# Point mutations in a nanobody designed against a Schistosomatidae DUF3421 protein

The starting design was a 113-residue nanobody (VHH) modelled against a DUF3421 domain-containing protein from Schistosomatidae, possibly a single domain of it. All structures and binding outcomes here were computed, and none was measured experimentally. Residues are numbered sequentially along each chain, not by an antibody scheme.

Target: MLCISQIKFIVYKQLEKTMAKVGKGIQLPLSWIPGSSGCYPHNAVNVEDVYVIRSKHGGELLPGKLIPAHGRCYCPYDGKELQSNDYEVLCDSSVPGTVKGYGWEEASGGHIPKNAIVAGISKDGSPLYVVKGYVGGELCIGKLHDGHPCAYLPWGGKENRVDEYDVLVWRKH

Starting nanobody: EVQLVESGGGVVQPGGSLRLSCVASRILVSRNSMAWYRQTPGNQRDWLATIRPSGKTRYADSVKGRFTVSRDNAKNTVYLQMNSLRPEDTALYYCRDTDHNYWGQGTLVTVSS

In CDR3, D99 lay against target W104 and formed a salt bridge with K132. Binder H100 rested on target K100 and Y102, binder N101 hydrogen-bonded to target N46, and binder Y102 also touched target K100.

In CDR2, R52 paired with target E106 and D166, K56 paired with E164, and S54 and R58 hydrogen-bonded to E106 and Y134, respectively. CDR1 residues R31 and N32 engaged target R171, while framework E1 reached target M19 and G97.

Each trial mutated the parent, meaning the best design up to that point, and was compared with it.

## Trial 1: R58F

R58F in CDR2 was predicted to boost binding. The arginine had leaned on target Y134 and hydrogen-bonded to it, whereas phenylalanine made no lasting target contact. Elsewhere, binder R26 gained a hydrogen bond to the backbone of target G97, binder R96 settled against target E48, and binder N101 traded its bond to the target N46 backbone for one to D49. The benefit may therefore have been indirect, through a small change in how the nanobody sat. R58F was carried forward.

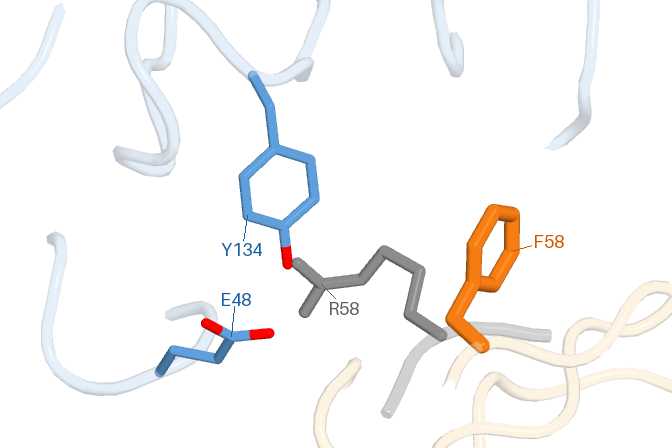
R58F with target E48 and Y134, showing the old side chain in gray, the new one in orange and target residues in blue. In every panel, a dashed line is a polar contact in that particular model; a bond that most other predictions lack is treated as absent in the text.

## Trial 2: N101Y

With N101Y in CDR3, predicted affinity fell sharply. Asparagine had fitted against target N46 and hydrogen-bonded to N46 and D49. The variant could not be placed reliably on the target, so its contacts are unknown, but a bulky ring plausibly did not fit this polar spot. The parent was kept.

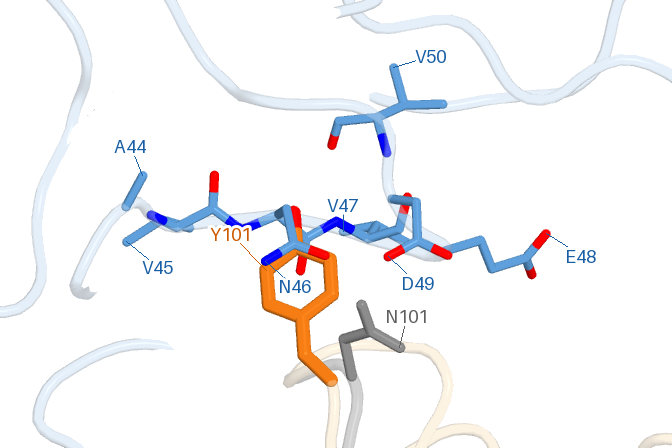
N101Y laid onto the parent's pose, with target residues A44 through V50.

## Trial 3: R52Y

R52Y in CDR2 made a far poorer predicted binder. Arginine had formed salt bridges with target E106 and D166, despite the like charge of nearby K132. No dependable pose emerged with tyrosine, which, being neutral, probably could not satisfy this acidic patch. R52 stayed.

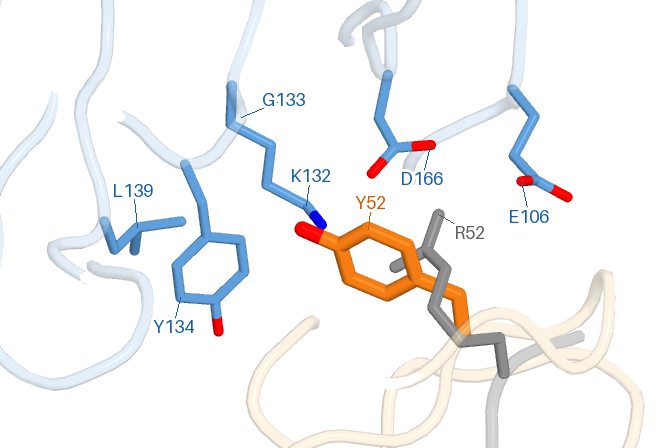
R52Y with target E106, K132, Y134, D166 and neighbouring residues.

## Trial 4: H100F

The modelled interaction got stronger with H100F in CDR3. Histidine had rested on target K100 and Y102 and hydrogen-bonded to the latter's backbone. Phenylalanine gave up that bond but kept both neighbours and extended to target G103. A larger, nonpolar ring may suit the surface offered by the lysine's hydrocarbon chain, the tyrosine and the glycine. R58F/H100F became the parent.

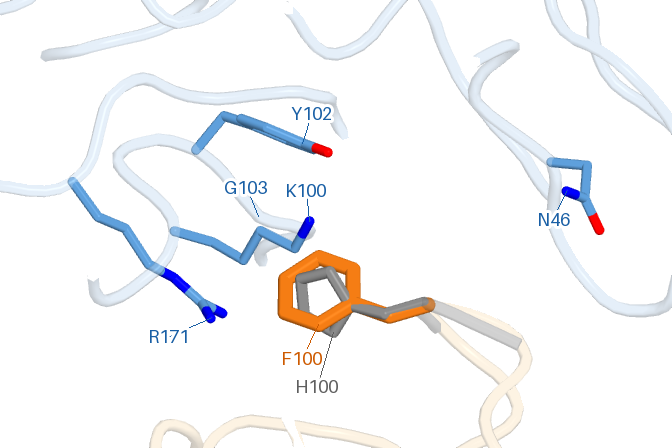
H100F with target N46, K100, Y102, G103 and R171.

## Trial 5: R96F

Computed binding went down steeply with R96F in CDR3. Arginine had lain against target E48 and formed a salt bridge with D49, while phenylalanine held on to nothing. Binder R31 and N32 also lost hydrogen bonds to target R171, and N101 lost its bond to D49. New contacts from binder P53 and S54 to target E106 did not compensate. Losing the cation beside an acidic loop likely contributed, and the mutation was dropped.

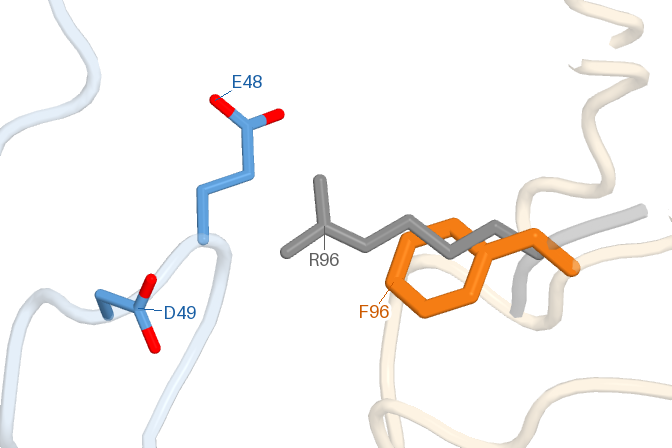
R96F with target E48 and D49.

## Trial 6: T98P

T98P in CDR3 was predicted to diminish binding. Threonine had sat against target E48, joined to it by a hydrogen bond between the backbones. Proline only grazed V47 and E48, and binder R96 lost its hold on E48 and D49, although S54 and N101 gained hydrogen bonds. Proline has no amide hydrogen and restricts the backbone, so it may have distorted this stretch of the loop. T98 was retained.

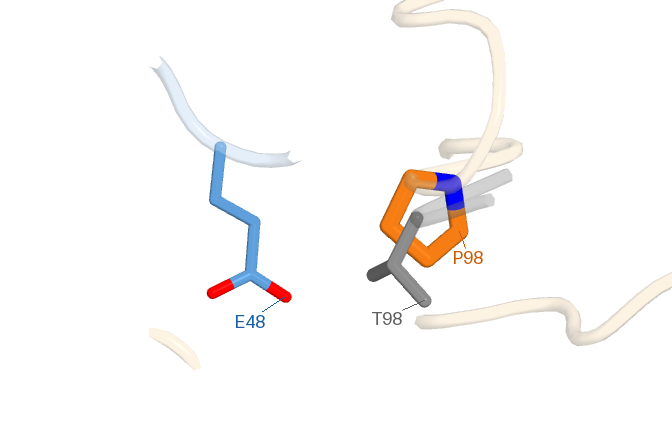
T98P with target E48.

## Trial 7: R31L

Predicted affinity was essentially unchanged by R31L in CDR1. Leucine kept both the backbone hydrogen bond and the close contact with target R171, while removing a positive charge from beside it. That charge seemingly cost little. The mutation was not adopted.

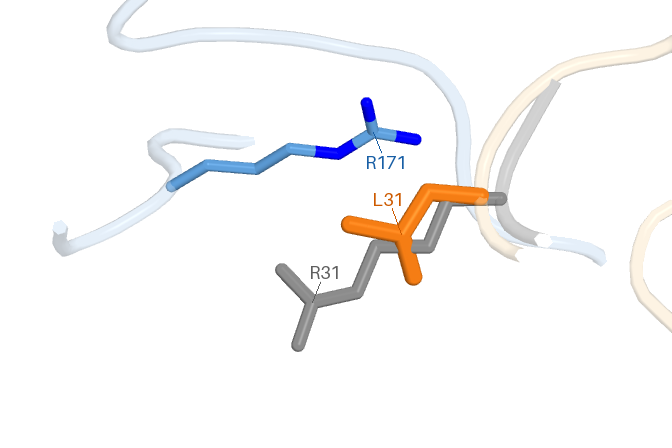
R31L with target R171.

## Trial 8: R96K

R96K in CDR3 greatly weakened the modelled interaction. Although still positive, lysine maintained neither of arginine's contacts with target E48 and D49. Neighbouring contacts also lapsed, including those of binder F100 with target G103 and binder N101 with target D49. Charge alone thus appeared insufficient, and arginine's reach and flat guanidinium group probably mattered. The parent stood.

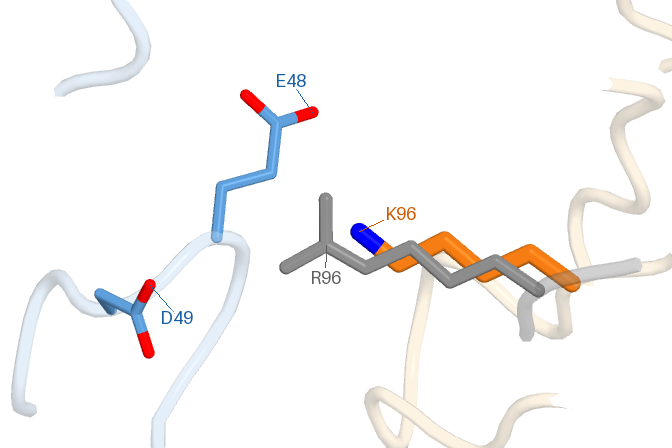
R96K with target E48 and D49.

## Trial 9: T98N

The T98N variant, altered in CDR3, was a poorer predicted binder. Like threonine, asparagine lay against target E48 and kept the backbone hydrogen bond, so the contacts did not explain the decline. Threonine's branched side chain may favor the local backbone shape. The mutation was discarded.

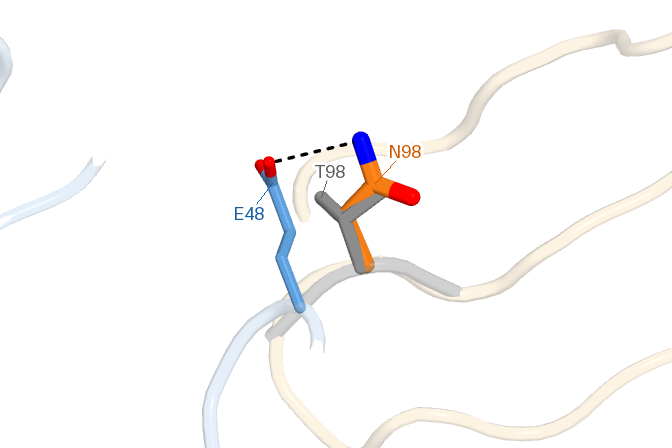
T98N with target E48.

## Trial 10: F100E

Predicted affinity fell a long way with F100E in CDR3. Glutamate formed a salt bridge with target K100 but surrendered the ring's contacts with target Y102 and G103. Binder R26 and N32 also let go of target G97 and R171, respectively, while binder K56 paired with target E164. Covering this surface seemed to matter more than matching the lysine's charge. F100 remained.

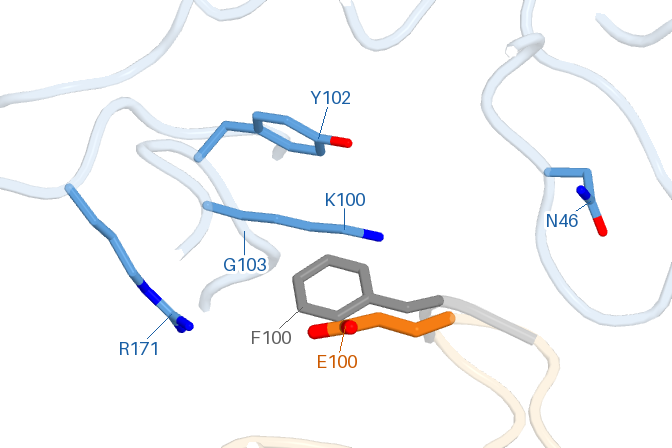
F100E with target N46, K100, Y102, G103 and R171.

## Trial 11: N101I

N101I in CDR3 was predicted to diminish binding severely. The parent's asparagine touched target N46 and E48 and hydrogen-bonded to N46 and D49, whereas the variant had no trustworthy pose. Isoleucine is similar in size, but its branched, nonpolar side chain cannot hydrogen-bond, which suggested that bulk was not the only constraint. It was not kept.

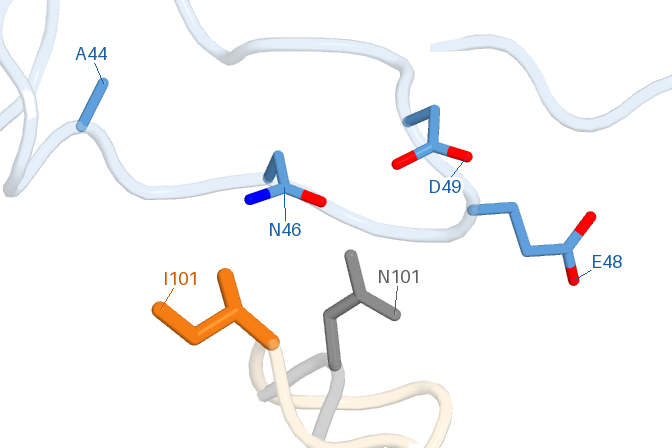
N101I with target A44, N46, E48 and D49.

## Trial 12: N101S

Computed binding went down with N101S in CDR3. Serine hydrogen-bonded to target N46, including its backbone, but lacked asparagine's bond to D49 and its snug fit against N46 and E48. It was probably too short to span the site, though it fared better than tyrosine or isoleucine. The parent was unchanged.

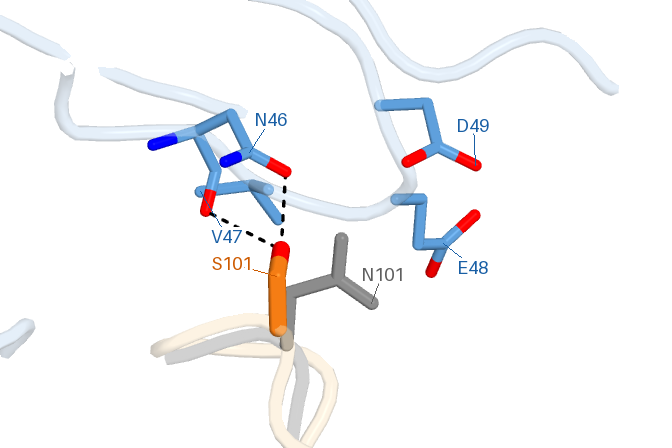
N101S with target N46, V47, E48 and D49.

## Trial 13: N101Q

The modelled interaction became much weaker with N101Q in CDR3. Glutamine touched target N46 and V47 and bonded to the E48 backbone, replacing asparagine's hydrogen bonds to N46 and D49. Binder R26, N32 and R96 also lost contacts. The extra methylene likely put the amide out of register with its partners. N101 was retained.

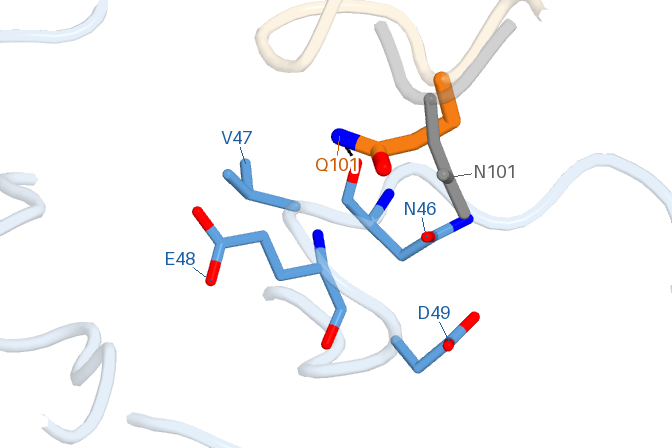
N101Q with target N46, V47, E48 and D49.

## Trial 14: R26S

R26S in CDR1 left computed binding about level. Arginine had rested on target G97 and hydrogen-bonded to its backbone, while serine merely brushed V99. The G97 contact therefore seemed dispensable. With no clear gain, the mutation was not carried forward.

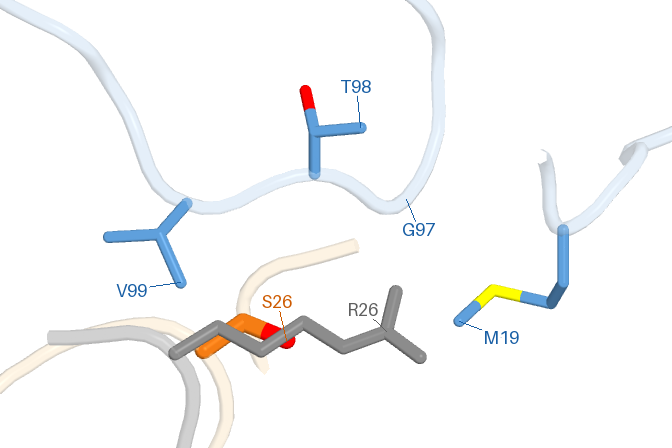
R26S with target M19, G97, T98 and V99.

## Trial 15: R96Q

R96Q in CDR3 gave a much poorer predicted binder. Glutamine sustained neither the contact with target E48 nor any link to D49, and binder E1 came near the like-charged target E16. As with phenylalanine and lysine, the result pointed to a specific need for arginine. The mutation was rejected.

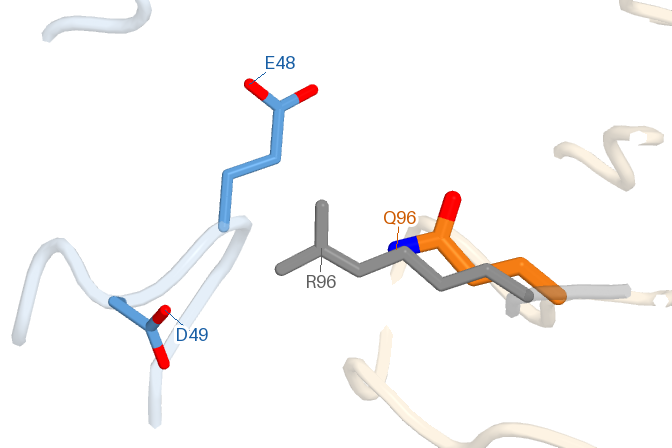
R96Q with target E48 and D49.

## The resulting design

The best design was R58F/H100F. It was a far better predicted binder than the start, and its interface was modelled with confidence.

Final nanobody: EVQLVESGGGVVQPGGSLRLSCVASRILVSRNSMAWYRQTPGNQRDWLATIRPSGKTFYADSVKGRFTVSRDNAKNTVYLQMNSLRPEDTALYYCRDTDFNYWGQGTLVTVSS

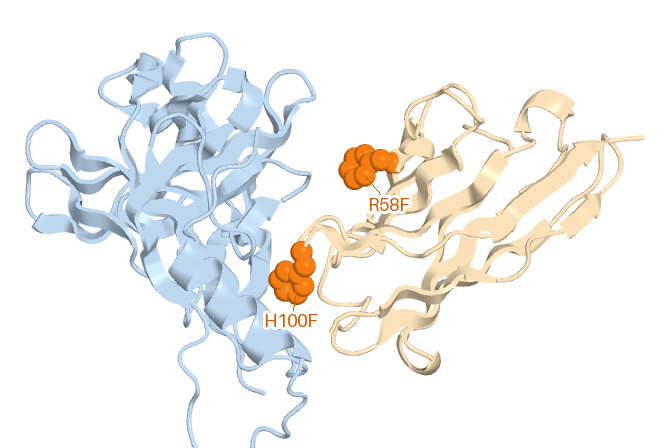
The final complex, with the target in pale blue, the nanobody in pale orange and the R58F and H100F side chains as orange spheres.

## What the predictions favor

The predictions favor an interface carried by CDR3 and CDR2 residue R52. The target's N46, E48 and D49 were best served by arginine at binder position 96, threonine at 98 and the short amide of asparagine at 101. Target K100, Y102 and G103 preferred a nonpolar aromatic ring at binder position 100, and target E106 and D166 favored arginine over tyrosine at 52. Binder D99 met target W104 and K132 in both the starting and final designs, but was not varied.

Binder positions 26 and 31 tolerated the substitutions tried, and phenylalanine was favored at 58 without lasting target contact. The predictions argue against replacing R52 with tyrosine, replacing R96 even with lysine, putting proline or asparagine at 98, placing an acid at 100, or changing the length or polarity of N101.